Scientist: This site on cellulose synthase from Xylophilus mixes oily leucines with charged and polar side chains and exposed backbone. How does an antibody cover the greasy parts while satisfying the polar groups it takes away from water?

The target is: MEPAIVEYFAELQCSRQWKGFLRALSEEFAQQLPEAELRNLMHRLGTRFAQAEALPACRTLDELQLAMGRVWVAQDWGWVALQEVQGSLRIQHYCAPLFTALGTLATAWAPAFLEGVYQEWFRQSQAGGLQVRQVAGPDASGSIELRLEAA

The starting antibody Fv is: VH: QVQLVQSGAEVKKPGASVKVSCRASGYNFVNQEASWVRQAPGQGLEWMGWINLDDGETDYSQKLQGRVTMTTDTSTNTVYMELRTLQSDDTAVYYCARFFLVKRGPYYYTNKMVWGQGTTVTVSS VL: DVVMTQSPLSLPVTLGQPASISCRSSQSSSNDGAAFNLNWFQQGPGQSPRRLIYKLFLLQSGVPDRFSGSGSGTDFTLKISRVEAEDVGVYYCMQILRRSYTFGGGTKVEIK

Predicted starting complex, target first:
Amino acid sequence: MEPAIVEYFAELQCSRQWKGFLRALSEEFAQQLPEAELRNLMHRLGTRFAQAEALPACRTLDELQLAMGRVWVAQDWGWVALQEVQGSLRIQHYCAPLFTALGTLATAWAPAFLEGVYQEWFRQSQAGGLQVRQVAGPDASGSIELRLEAA
Amino acid sequence: QVQLVQSGAEVKKPGASVKVSCRASGYNFVNQEASWVRQAPGQGLEWMGWINLDDGETDYSQKLQGRVTMTTDTSTNTVYMELRTLQSDDTAVYYCARFFLVKRGPYYYTNKMVWGQGTTVTVSS
Amino acid sequence: DVVMTQSPLSLPVTLGQPASISCRSSQSSSNDGAAFNLNWFQQGPGQSPRRLIYKLFLLQSGVPDRFSGSGSGTDFTLKISRVEAEDVGVYYCMQILRRSYTFGGGTKVEIK
């Protein structure tokens, strides 16, 4: 296991004051709402997060990656790698704390939070007609792969 | 740093074939994909096709489908483009353009696009 | 098939002044994914092309920030905020649609 991953998980274990509350919130949401509505809710939460954490003007992919990374590292939410691929832009989010905080049943819907965050950040960067979609994960470390592509 | 070097100029007769190579050199990079683009004298750029360097999947322009083959040799970091049944209107400079991920850390890569110097292919009788 | 139409075909520019190149896709404006996959290239005299802009608005690393790309639907623009001598050459737009690349016809930029 990479040293950065080990250090990240160790810091997550120090956030005890919210863990029980978030677990209870997650379980109540899962009992009261269908999965599609939970994903919509998470997406809207992500949009709000990104609006509150607006990025500076960025002109290059490396600048975007660094700007996004600063937000994530500052909040102990892992880090991000952006890669140009044919037809889309790959967003690899490493070590998101989603299921460690919300419980494993949230893996089906909680990643939509990141869809909302990245979609709003790209909207701020003139990619407003596009969508961010989860394509893989989360894996055991909480890592999630997404794509920015046409709707 | 990554550099692309293409094979030298070629003169061919109509009906022959040409195979152009494009070798990548440098360190700390991961090959992603390559495209070939040609430019006839005094003309614009024309895309010929694309090859995925991981699995060898290809896609060719409709105009050249059936006449072009792109291959890769991972042991030498070389991409090849072969154009068959040459005509005089295939006279052009042929460029390779390759995408790389350059490793900057354990989970951190920089995206790069690099062009070769071009290979002049002349088709004349 | 997609056709990319650039205008103007020739653009005389004055050093230090802004310049603008237009590109229009024959593809329907209802495909925002095609707009996202718009690229801009420059080819200096006797040189290989180099990419300036990709994914509609992203600046290739190492390209000066006086270049910017924008557009939506089928209409796209490359802007140079202040023209410099090294900006001469032929500029091409290129759209990727369904794994097919289509270049525009080019715009020759030259100093007045």

Colleague: The structures here, and every verdict on binding, are computed rather than measured. H: and L: mark the antibody's heavy and light chains, target residues have no prefix, and numbering is sequential along each chain.

Scientist: True or false: H:Y108F, in CDR-H3, strengthens binding.

Colleague: False; predicted binding is essentially unchanged. The tyrosine only grazes Q65 and L66, while phenylalanine, lacking the hydroxyl, rests against D62 and L66 to no evident benefit. The parent sequence, meaning the best design so far, stays as it is.

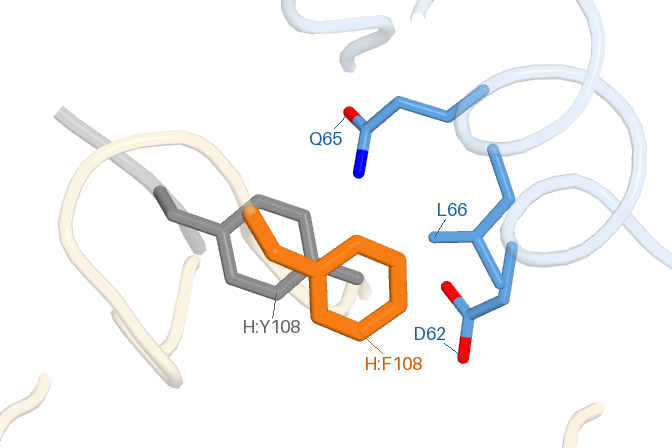
H:Y108F beside D62, Q65 and L66, with the old side chain gray, the new one orange and target residues blue. Only one of the repeated predictions is pictured each time, with dashes for its possible hydrogen bonds; a bond that most other predictions lack is treated as absent in the text.

Scientist: Is H:N111H in CDR-H3, with L:F57N in CDR-L2, likely to strengthen binding?

Colleague: No, it is predicted to weaken it. H:N111 lies against L61 and Q83 and hydrogen-bonds to the backbone of L82 and E84, while L:F57 covers S125, Q126 and A127. Histidine may not fit those bonds, and asparagine offers less surface than phenylalanine, but this candidate has no reliable pose to confirm either idea.

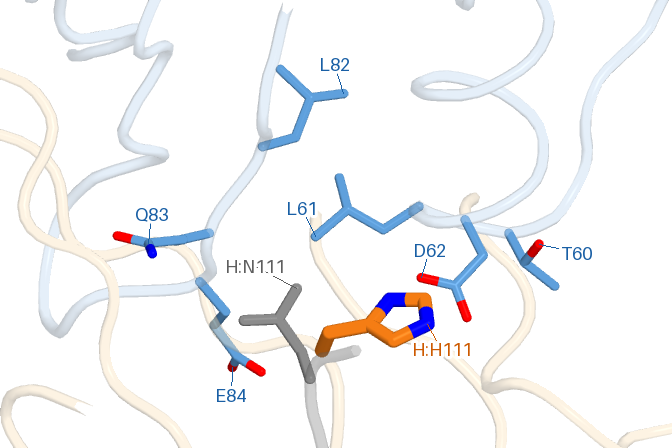
H:N111H laid onto the parent's pose, near L61, L82, Q83 and E84.

Scientist: Consider L:Y54N in the framework with L:L58I in CDR-L2. Do they raise, lower or preserve binding?

Colleague: They lower predicted binding sharply. In the parent, the L:Y54 ring leans on E84, and L:L58 skims R59, T60, L61 and L64. Losing the ring or branching the side chain nearer its backbone could spoil the fit, though the new contacts are uncertain.

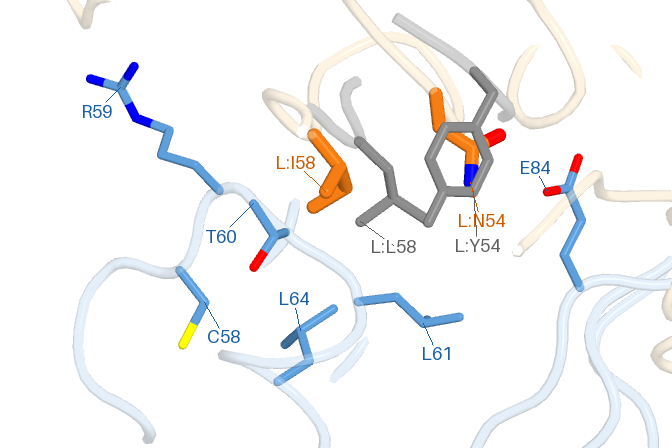
L:L58I and L:Y54N superimposed on the parent's pose, near T60, L61, L64 and E84.

Scientist: Determine whether binding rises after L:F36Y in CDR-L1.

Colleague: No, it stays flat in the prediction. Phenylalanine sits among L89, L130 and L148, whereas tyrosine meets G129 and L130, perhaps because its hydroxyl is ill suited to a leucine cluster. L:K55 switches a backbone hydrogen bond from S88 to G87, and L:N37 loses its contact with G87. The mutation is not kept.

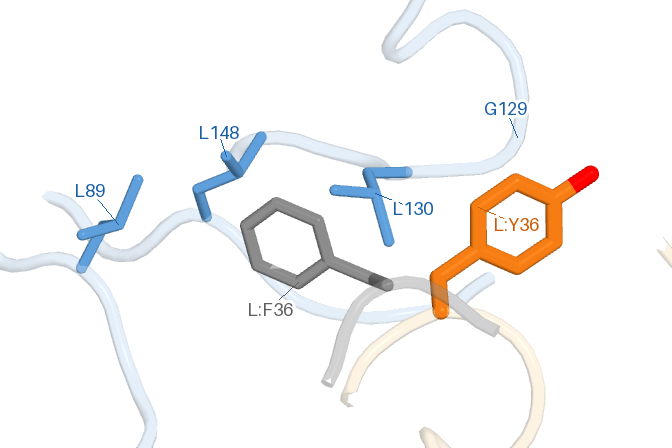
L:F36Y with L89, G129, L130 and L148.

Scientist: Does L:D32W in CDR-L1, together with L:L58E, make a better or a worse binder?

Colleague: A much worse binder, as modelled. Both original residues make only glancing contact, L:D32 with G129 and L130, and L:L58 around L61 and L64. Tryptophan adds considerable bulk and glutamate would bring charge near leucines, but without a dependable pose these remain guesses.

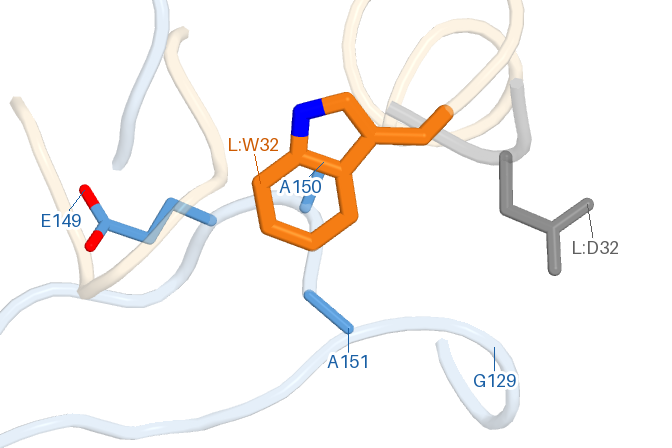
L:D32W placed on the parent's pose, near G129, E149, A150 and A151.

Scientist: True or false: H:N111M with L:L58Y strengthens binding.

Colleague: False; predicted binding gets far weaker. Methionine cannot reproduce the asparagine's hydrogen bonds to the L82 and E84 backbone, and tyrosine would bring a hydroxyl toward the leucines that L:L58 skims. Either could matter, and the candidate cannot be placed with confidence.

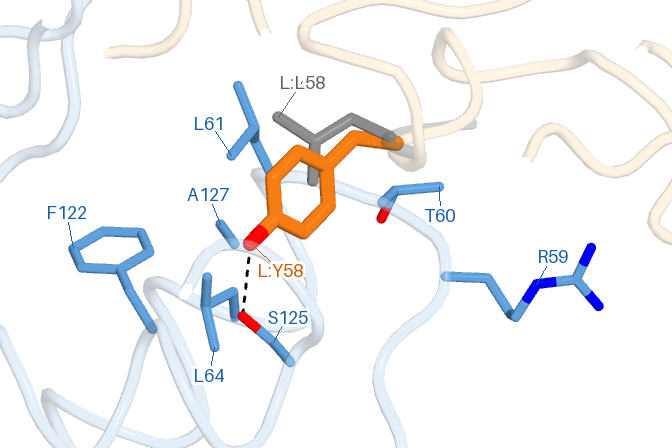
L:L58Y with L61, L64, F122, S125 and A127.

Scientist: Is L:Y54F, paired with L:K55N in CDR-L2, likely to strengthen binding?

Colleague: Yes, the prediction favors it, and this becomes the parent sequence. L:F54 keeps the E84 contact and adds L61, against which L:L58 now settles too. L:N55 gives up the lysine's bonds to the V85 and S88 backbone and only brushes G87 and L89. Closer nonpolar packing around L61 may explain the gain, but the two mutations are not separated.

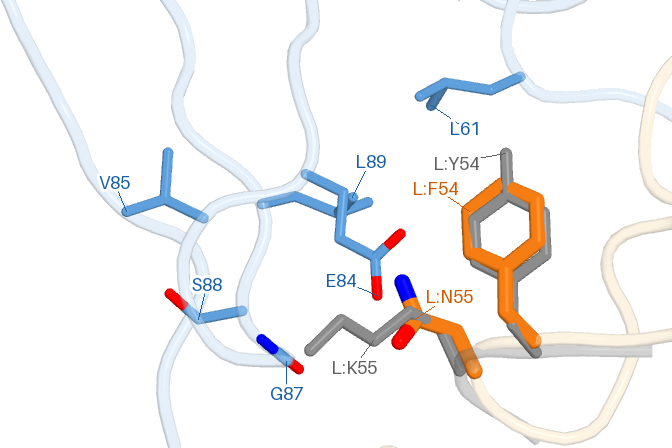
L:K55N and L:Y54F with L61, E84, V85, G87, S88 and L89.

Scientist: Consider L:N37S in CDR-L1. Does it raise, lower or preserve binding?

Colleague: It raises predicted binding and joins the parent sequence. Asparagine hardly reaches G87 by this stage, while serine sits against it, and L:N55 gains a hydrogen bond to the G87 backbone. The smaller side chain plausibly lets this target loop nestle closer, although H:T110 eases away from D62.

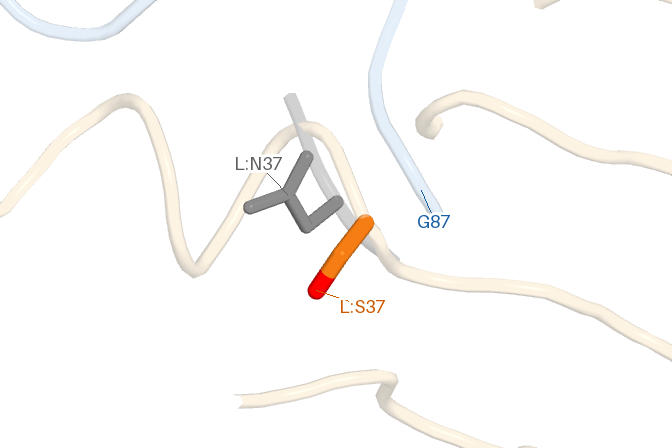
L:N37S beside G87.

Scientist: Determine whether binding rises after H:T110S in CDR-H3 and the reversion L:N55K.

Colleague: No, computed binding falls steeply. Threonine and serine alike only graze D62. The lysine lies against S88, forfeiting the asparagine's G87 bond and L89 contact. L:F36 also leaves L89 and L:I96 leaves Q86, although H:E33 gains a bond to the Q86 backbone. This suggests that a long side chain disturbs the fit at this loop, without clearing the serine.

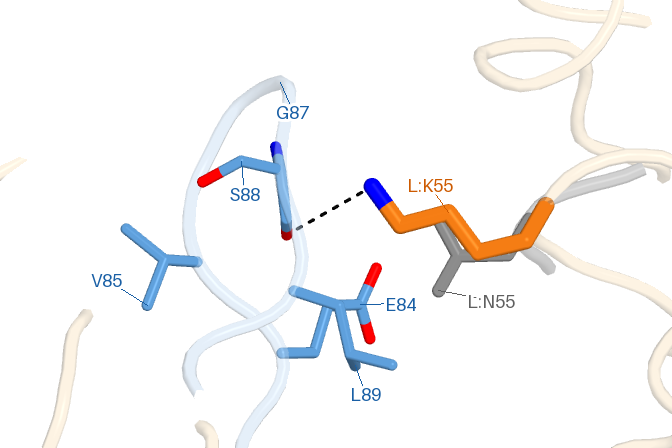
L:N55K with E84, V85, G87, S88 and L89.

Scientist: Would H:P106Y in CDR-H3, with the reversion L:F54Y, give a better or a worse binder?

Colleague: A worse one, by prediction. The proline brushes W79, and its replacement finds no stable partner. L:Y54 retains E84 but loses L61, consistent with a hydroxyl being unwelcome there. Removing proline may also reshape CDR-H3: H:Y109 loses Q65 and A81, and new heavy-chain contacts with Q65, Q83 and Q86 apparently do not compensate.

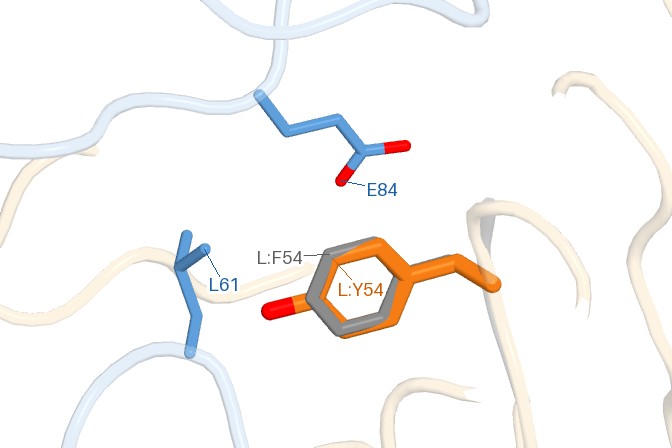
L:F54Y with L61 and E84.

Scientist: True or false: H:Y107Q with H:N111Y, both in CDR-H3, strengthens binding.

Colleague: False; modelled binding gets much weaker. Glutamine loses the packing of H:Y107 against W79. H:Y111 lies on E84 and V85, replacing the asparagine's L61 contact and bonds to the L82 and E84 backbone. The antibody shifts, perhaps to accommodate the ring, gaining contacts with D62, Q86 and G87 while H:L101 and H:Y109 lose theirs.

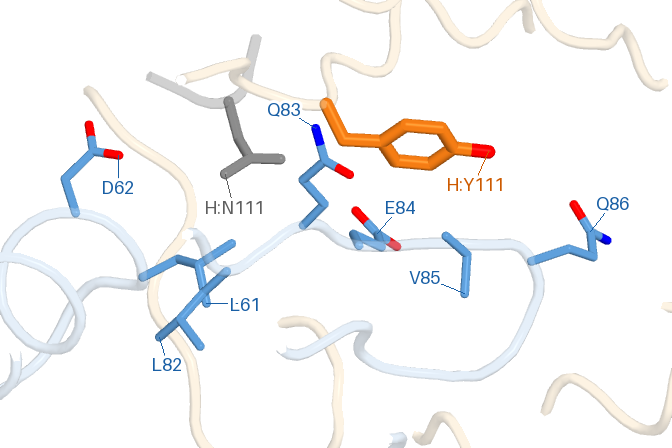
H:N111Y with L61, L82, Q83, E84 and V85.

Scientist: Is H:F99S in CDR-H3, combined with L:L58F, likely to strengthen binding?

Colleague: Yes, that is expected, and both enter the parent sequence. L:F58 keeps the leucine's contacts with T60 and L61 and extends to L64, as suits a larger nonpolar group. H:S99 gives up the ring's contact with E84, but L:N55 now meets E84 and H:N31 hydrogen-bonds to Q83. Some light-chain packing on S125 and Q86 is lost. The gain could come from fuller leucine coverage, more room near E84, or both.

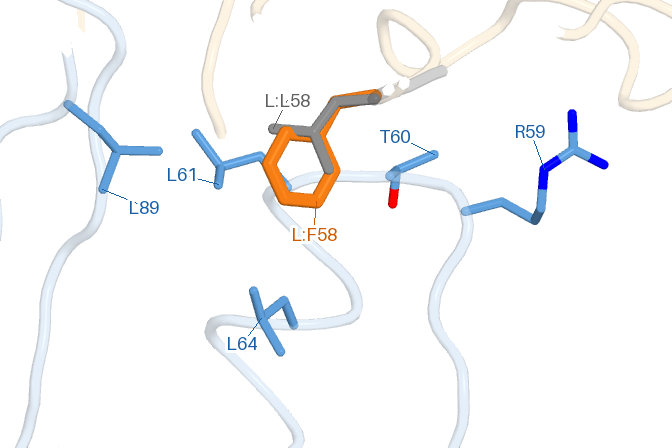
L:L58F with R59, T60, L61, L64 and L89.

Scientist: Consider H:N31D in CDR-H1 with H:N111A. Do they raise, lower or preserve binding?

Colleague: They lower it greatly in the prediction. H:N31 bonds to Q83, and H:N111 now bonds to D62 and the L82 backbone; neither replacement holds a lasting contact. Both remove a side-chain hydrogen-bond donor, a plausible cause. H:Y109 also slips off A81 and Y94, and H:D59 loses its bond to Q86.

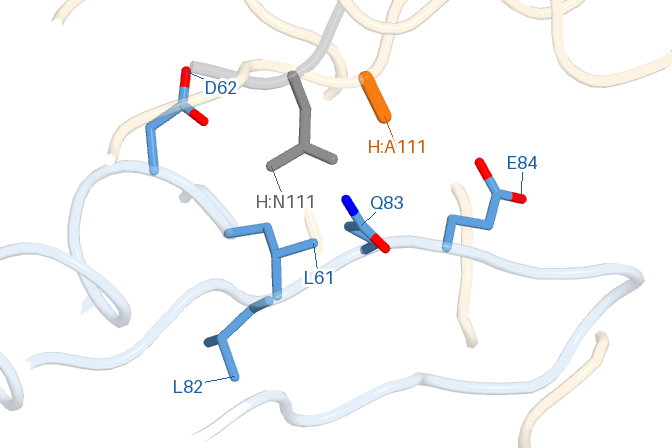
H:N111A with L61, D62, L82, Q83 and E84.

Scientist: Determine whether binding rises after H:Y109G in CDR-H3 and L:D32T.

Colleague: No, predicted binding falls. Glycine keeps the backbone hydrogen bond to Q65 but has no ring to cover A81 and Y94. L:D32 rests on G129 and L130 in this parent, and threonine scarcely reaches them. Contacts with D62, Q83 and E84 also lapse elsewhere, so both chains may contribute.

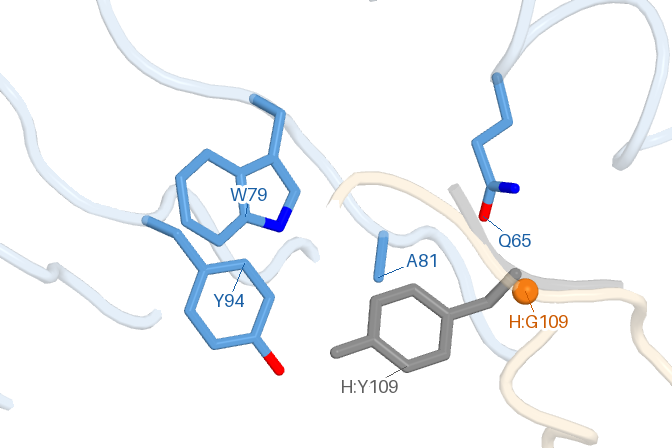
H:Y109G with Q65, W79, A81 and Y94.

Scientist: Assess whether L:L59Q in CDR-L2 makes a better or a worse binder.

Colleague: Neither; predicted binding stays comparable, and the parent stands. Both residues form a backbone-to-backbone hydrogen bond with R59, which probably explains the tolerance. Glutamine's added packing against R59 brings no clear advantage.

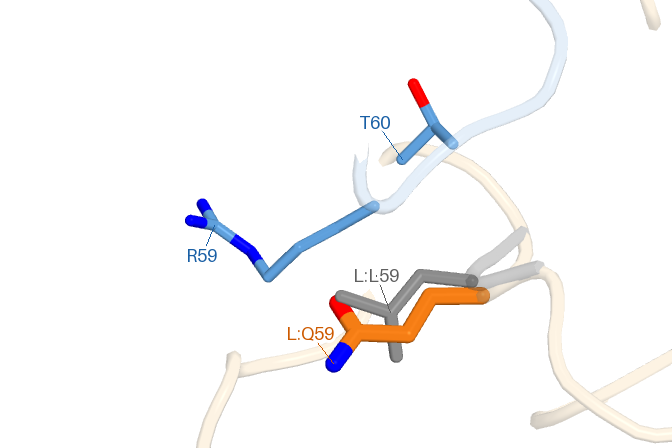
L:L59Q beside R59 and T60.

Scientist: Which design is best overall?

Colleague: The one carrying H:F99S, L:N37S, L:Y54F, L:K55N and L:L58F. It is predicted to bind far better than the start, with a confidently modelled interface.

Its sequence is: VH: QVQLVQSGAEVKKPGASVKVSCRASGYNFVNQEASWVRQAPGQGLEWMGWINLDDGETDYSQKLQGRVTMTTDTSTNTVYMELRTLQSDDTAVYYCARSFLVKRGPYYYTNKMVWGQGTTVTVSS VL: DVVMTQSPLSLPVTLGQPASISCRSSQSSSNDGAAFSLNWFQQGPGQSPRRLIFNLFFLQSGVPDRFSGSGSGTDFTLKISRVEAEDVGVYYCMQILRRSYTFGGGTKVEIK

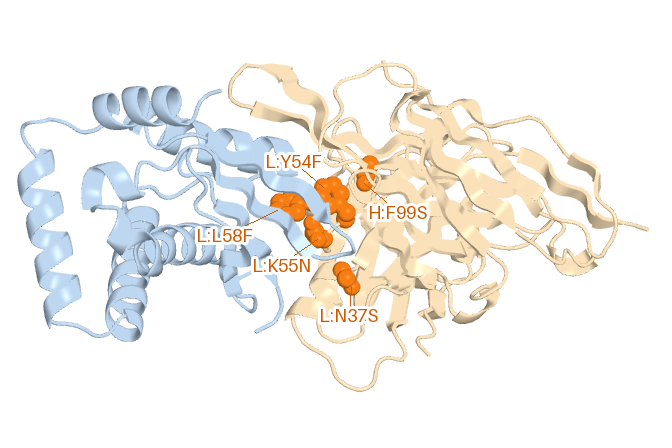
The final complex, with the target pale blue, the binder pale orange and the side chains that differ from the start as orange spheres.

Scientist: What does this target want from a binder?

Colleague: The predictions favor nonpolar rings on its leucines: L:F54 and L:F58 around L61 and L64, and L:F36 against L89, L130 and L148, though tyrosine is tolerated at that position. Beside G87 they favor short polar residues, L:S37 and L:N55. The amides of H:N31 and H:N111 supply hydrogen bonds to Q83, D62 and the L82 backbone, while the rings of H:Y107 and H:Y109 cover W79, A81 and Y94. The L:R51 salt bridge to E84 and the packing of H:W50 and L:Y101 on Q86 persist, but no candidate tests them.

The predictions argue against replacing H:N111, restoring lysine at L:N55, putting polar groups at L:F54 or L:F58, and stripping the rings from H:Y107, H:Y109 or L:F57. Those warnings all come from paired mutations, so each is an inference, and only L:N37S shows a predicted gain on its own.